The target is a DUF3037 domain-containing protein from Actinomycetes, and the binder is a 64-residue minibinder.
Target sequence: MAARSAGQAGSAAVNEGTCAERDVFEYALLRVVPRVERGETMNAGVVLYCRARSLVVARTHLDEDRLRALDPHADPVGVRAALHAAERVCDGGDAAGQAAGDAPGSRFRWLVAPRSTVVQPGPVHTGLTCDPEAEAERLLELLVR
Starting binder sequence: RIEEFSEEALSFLRMAFRYYKELGLSLEEAARQFQKTEEEFDDGDISKLSFEEILEVFKELEKQ
All structures and binding outcomes given here come from structure prediction, not from measurement.

Trial 1 changes two positions on the binder's helix 1. Where F12->L and Y19->E are made, this binder's predicted affinity slips steeply, and the incumbent, here the starting design, stays. In the incumbent, F12 lies against target W110, while Y19 rests on A85, A86, V89 and W110 and hydrogen-bonds to R115. With both swaps the model finds no placement it trusts, so no new contacts can be read. Glutamate's charge is probably a poor match for the largely nonpolar surroundings of Y19, though the trial cannot separate the two swaps.

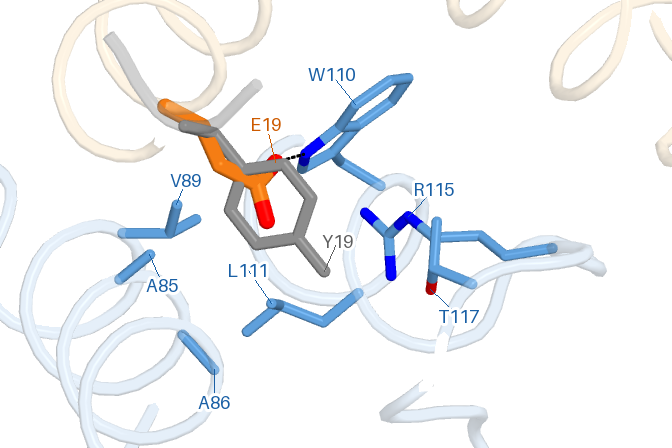
Y19->E in close-up, with the old side chain in gray, the new one in orange and target residues A85, A86, V89, W110, L111, R115 and T117 in blue. Only one of the repeated predictions is pictured each time, with dashes for its possible hydrogen bonds; the discussion ignores those that don't recur across predictions.

Trial 2 makes a single swap further along helix 1. With L23->W, the binder's modelled hold on the target loosens greatly, and the incumbent stays. L23 sits against target A82 and T117, a small nonpolar patch. The tryptophan variant has no reliable predicted pose. The likely reason is size: the indole is much bulkier than leucine and may not fit there.

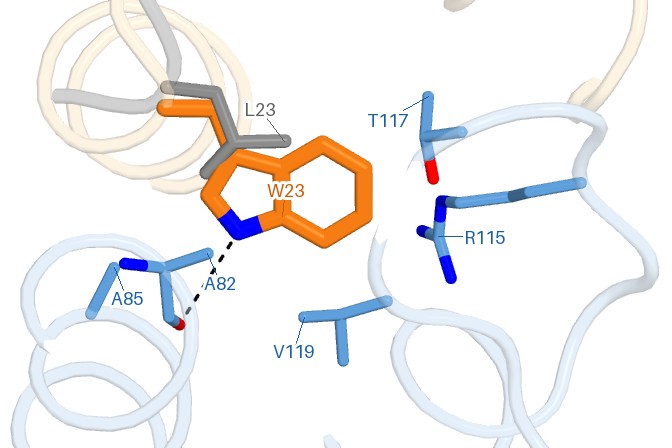
L23->W in close-up, with target residues A82, A85, R115, T117 and V119.

Trial 3 turns to the end of helix 2 and the loop after it. From what the model says, F41->L together with D42->G likely enhances binding, and the pair becomes the incumbent. F41 contacts target S106, R109 and W110; L41 keeps R109 and W110 and exchanges S106 for A113. Position 42 has no steady target contact before or after. Elsewhere, binder E38 gains a hydrogen bond to W110 and D43 a salt bridge with R109. Leucine perhaps suits this spot by staying nonpolar while taking less room, but the credit is shared with D42->G.

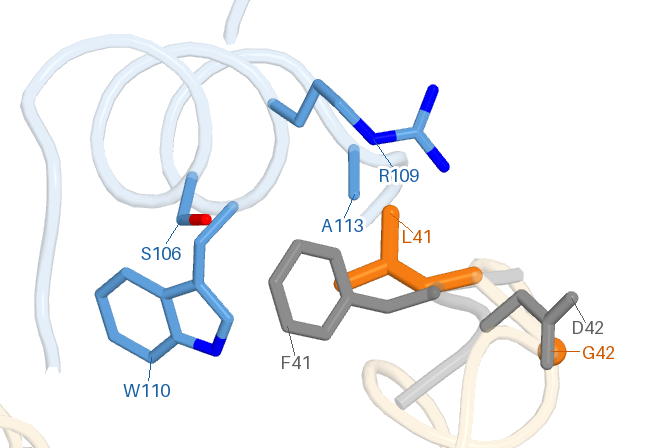
F41->L and D42->G in close-up, with target residues S106, R109, W110 and A113.

Trial 4 tests the middle of helix 1. Of the two, the incumbent and the M15->F variant, the better predicted binder of the target is the incumbent, by a wide margin. M15 lies against target V89 and R107. With phenylalanine the model gives no dependable pose. Methionine is slender and flexible, and a rigid ring probably cannot adapt to the same space.

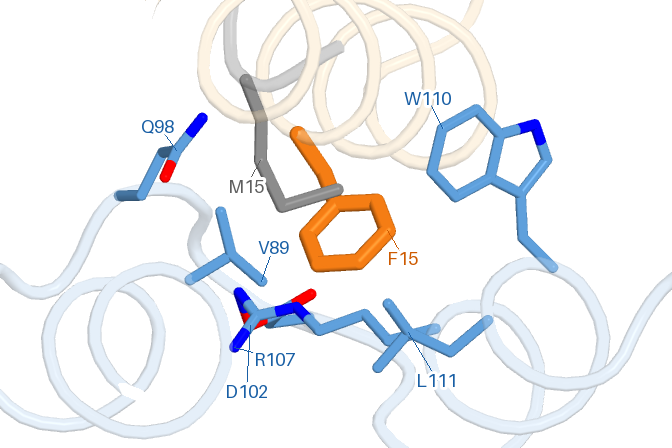
M15->F in close-up, with target residues V89, Q98, D102, R107, W110 and L111.

Trial 5 pairs a helix 1 position with one on helix 2. Where E22->D and E40->Y are made, this binder's predicted affinity climbs, and both swaps are carried forward. D22 keeps what E22 had, contact with target A85 and a salt bridge with R88. At position 40, glutamate only grazes P114, whereas tyrosine rests firmly against it. Binder E8 also gains a salt bridge with R109, and F12 reaches S106 and R109; in exchange, M15 and Y19 leave V89, and E38 loses its hydrogen bond to W110. An aromatic ring is likely a better partner for proline than a charged side chain, though the two swaps are not tested apart.

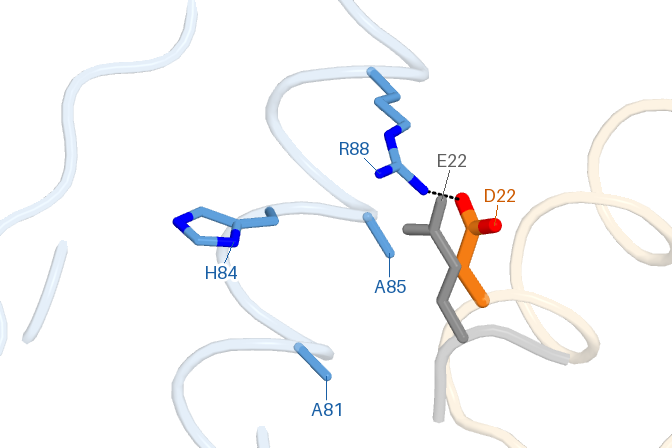
E22->D in close-up, with target residues A81, H84, A85 and R88.

Trial 6 alters two neighbours on helix 1. With R18->E and Y19->T, the binder's modelled hold on the target loosens greatly, and the incumbent stays. R18 is only lightly in touch with target G92, G93 and A95, while Y19 lies on A85 and W110. The variant has no pose the model trusts. Threonine is small and has no ring, so it probably covers A85 and W110 poorly; the share due to R18->E is unknown.

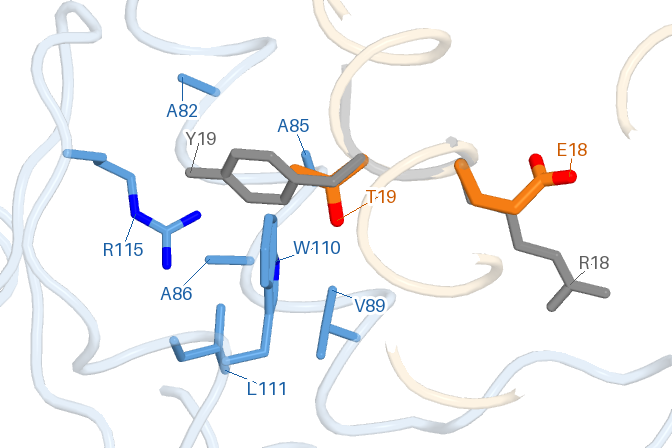
Y19->T and R18->E in close-up, the variant laid onto the earlier design's pose, with target residues A82, A85, A86, V89, W110, L111 and R115.

Trial 7 pairs helix 1 with helix 2 again. From what the model says, S11->T with Y40->M likely diminishes binding, and by a large step, so the incumbent stays. The S11 side chain hydrogen-bonds to the backbone of target G101; T11 loses that bond and touches A100 instead. M40 still lies on P114. E8 also loses its salt bridge with R109. Threonine's extra bulk may disturb the close approach at G101, but either swap could be responsible.

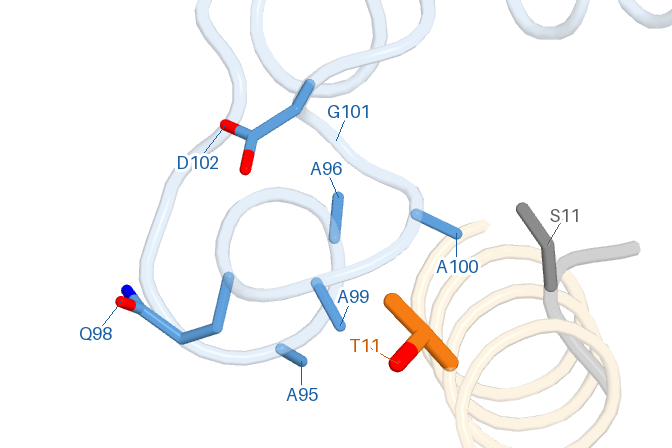
S11->T in close-up, with target residues A95, A96, Q98, A99, A100, G101 and D102.

Trial 8 returns to helix 1. Of the two, the incumbent and the Y20->F, D22->A variant, the better predicted binder of the target is neither, and the incumbent stays. F20 remains on target W110 and adds R115. A22 gives up the salt bridge with R88 and has only light contact with A81, A82 and A85. E8 loses its salt bridge with R109, while M15 and Y19 regain V89. Position 20 probably needs its ring more than its hydroxyl, although one swap could be masking the other.

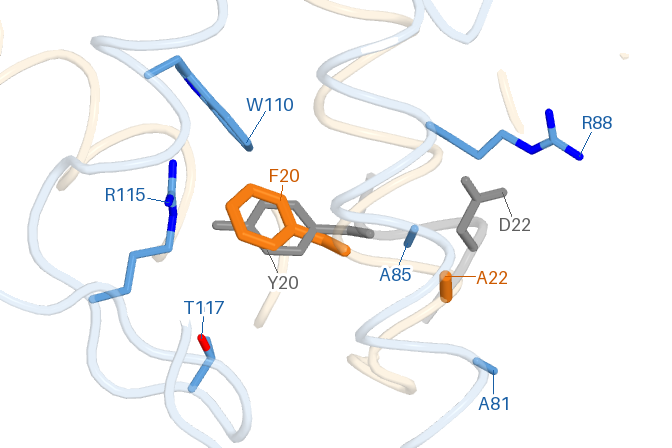
D22->A and Y20->F in close-up, with target residues A81, A85, R88, W110, R115 and T117.

Trial 9 revisits positions 23 and 40. Where L23->Y and Y40->W are made, this binder's predicted affinity slips steeply, and the incumbent stays. Y23 keeps target A82 and T117 and even adds hydrogen bonds to T117 and to the backbone of V118 and V119. W40 touches A113 and P114. E8 and F12 lose their contacts with R109, but the same losses accompany no decline in trial 8. The added bulk at position 23 is a possible cause; the listed contacts alone do not explain the drop.

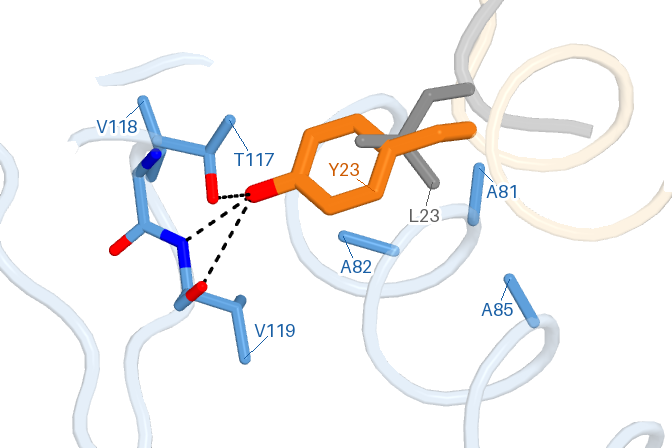
L23->Y in close-up, with target residues A81, A82, A85, T117, V118 and V119.

Trial 10 changes the start of the interface on helix 1 and the loop after helix 2. With E8->F and G42->L, the binder's modelled hold on the target loosens greatly, and the incumbent stays. E8 forms a salt bridge with target R109; F8 merely brushes W110, and the whole binder shifts. Position 42 still has no steady contact. Phenylalanine has no charge to offer R109, which may contribute, but trial 8 loses that salt bridge without a decline, so it is unlikely to be the whole story.

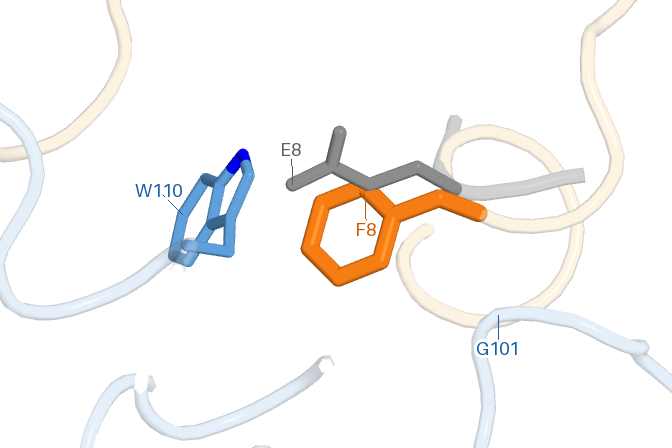
E8->F in close-up, the old binder laid onto the new pose, with target residues G101 and W110.

Trial 11 makes one swap at position 23. From what the model says, L23->F likely diminishes binding, plainly but less severely than the largest drops, and the incumbent stays. L23 contacts target A82 and T117; F23 touches those and also A81 and A85. More contact therefore does not mean a better prediction here. The ring is probably too large to sit comfortably among these small residues.

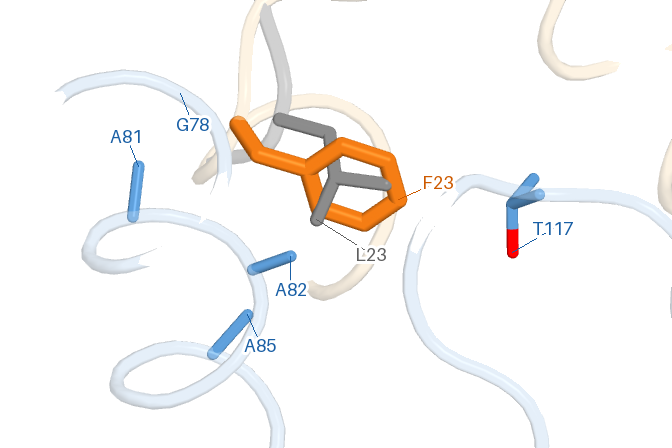
L23->F in close-up, with target residues G78, A81, A82, A85 and T117.

Trial 12 makes one swap on helix 2. Of the two, the incumbent and the E38->K variant, the better predicted binder of the target is the variant, which becomes the incumbent. Neither E38 nor K38 has a steady target contact. The only recorded gain is next door, where binder T37 now rests on W110. The contacts do not explain why reversing the charge at position 38 helps.

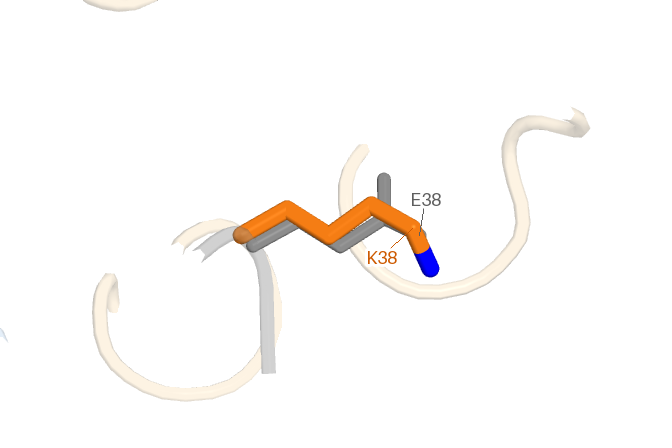
E38->K in close-up, where no target residue is close enough to be drawn.

Trial 13 combines helix 1 with helix 2. Where M15->F and L41->Y are made, this binder's predicted affinity slips steeply, and the incumbent stays. M15 now lies against target S106, R107 and W110, while L41 touches W110 and hydrogen-bonds to R109 through its own backbone. The variant again has no reliable pose. M15->F alone brings a similar fall in trial 4, so ring bulk at position 15 may be enough to account for this one; what L41->Y adds is unknown.

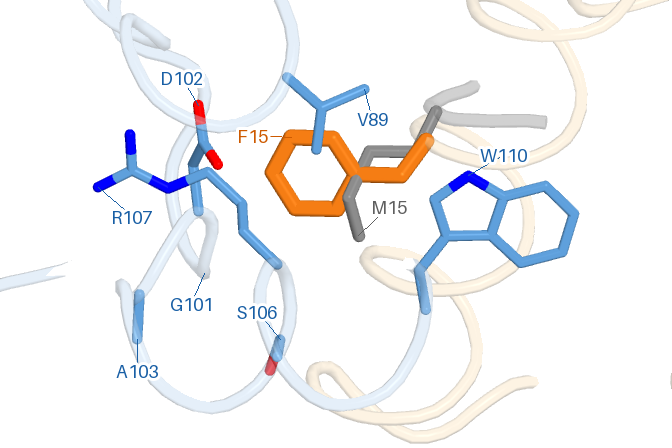
M15->F in close-up, with target residues V89, G101, D102, A103, S106, R107 and W110.

Trial 14 exchanges two tyrosines. With Y20->Q and Y40->R, the binder's modelled hold on the target loosens greatly, and the incumbent stays. Q20 still touches target W110, and R40 keeps P114 but loses A113. The binder shifts, and both the E8 salt bridge with R109 and the S11 hydrogen bond to the G101 backbone disappear. Both swaps replace an aromatic ring with a polar chain, likely a weaker match for W110 and P114, but their effects cannot be separated.

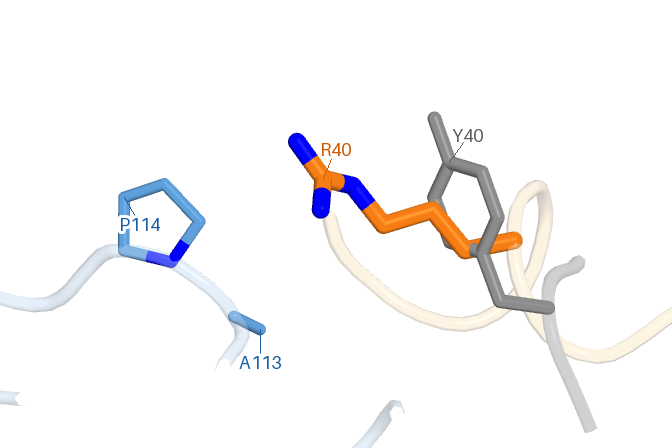
Y40->R in close-up, the old binder laid onto the new pose, with target residues A113 and P114.

Trial 15 changes helix 1 and helix 3. From what the model says, R18->G with S47->D likely has no effect on binding, and the incumbent stays. R18 forms a salt bridge with target D94, and G18 only skims A95. Position 47 has no steady target contact either way. The salt bridge may add little because such an exposed charge pair must give up water to form.

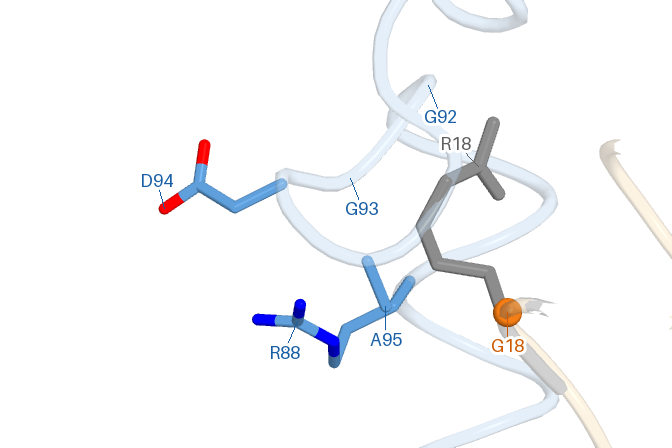
R18->G in close-up, with target residues R88, G92, G93, D94 and A95.

Trial 16 puts phenylalanine at two positions. Of the two, the incumbent and the Y19->F, L41->F variant, the better predicted binder of the target is the incumbent, by a wide margin. F19 stays on target A85 and W110 and adds V89, but without a hydroxyl it cannot keep the hydrogen bond to R115. F41 touches R109, W110 and A113 but loses the backbone hydrogen bond to R109. The E8 salt bridge and the S11 hydrogen bond go too. The missing hydroxyl may matter, as may the larger side chain at 41.

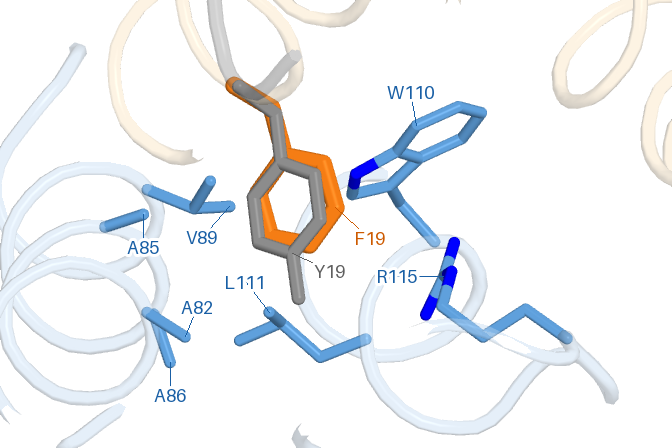
Y19->F in close-up, with target residues A82, A85, A86, V89, W110, L111 and R115.

The overall best is the trial 12 design, which carries E22->D, E38->K, E40->Y, F41->L and D42->G and is predicted to bind far better than the starting design.
Final binder sequence: RIEEFSEEALSFLRMAFRYYKDLGLSLEEAARQFQKTKEYLGDGDISKLSFEEILEVFKELEKQ

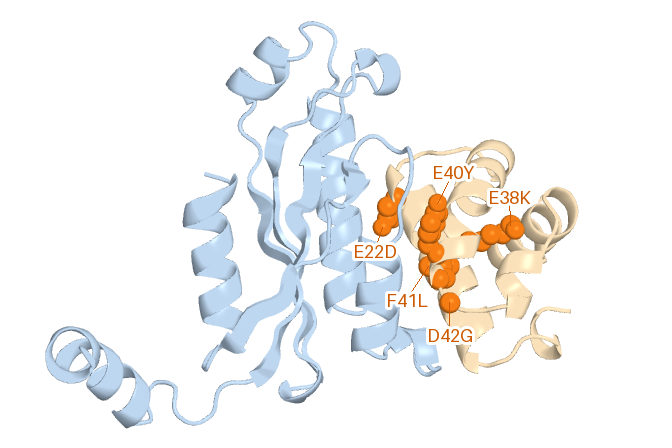
The whole final complex, with the target in pale blue, the binder in pale orange and the side chains that differ from the start as orange spheres.

The predictions favor a binder built around target W110, which F12, M15, A16, Y19, Y20, F34, T37 and L41 all touch in the final model. The clearest lessons concern shape. Position 15 favors methionine, since phenylalanine fails alone and in a pair. Position 23, facing A82 and T117, favors leucine: tryptophan and phenylalanine each fall when tried alone, and tyrosine falls in a pair despite new hydrogen bonds.

Position 19 favors tyrosine, which offers both a ring for A85 and W110 and a hydrogen bond to R115; glutamate, threonine and phenylalanine all fall, though always beside another swap. Position 41 seems to favor leucine over larger aromatics, and position 40 favors tyrosine against A113 and P114, again on paired evidence. Position 20 appears to want a ring, with or without a hydroxyl.

Polar contacts deserve more caution. Serine at 11, bonded to the G101 backbone, and glutamate at 8, facing R109, are reasonable to keep, but neither is tested alone. The salt bridges from position 18 to D94 and from position 22 to R88 look dispensable, since each is lost in a pair that leaves the prediction unchanged. Lysine at 38 is favored for reasons the contacts do not show. Above all, the predictions warn against adding bulk at 15 or 23, and against counting contacts as a substitute for fit.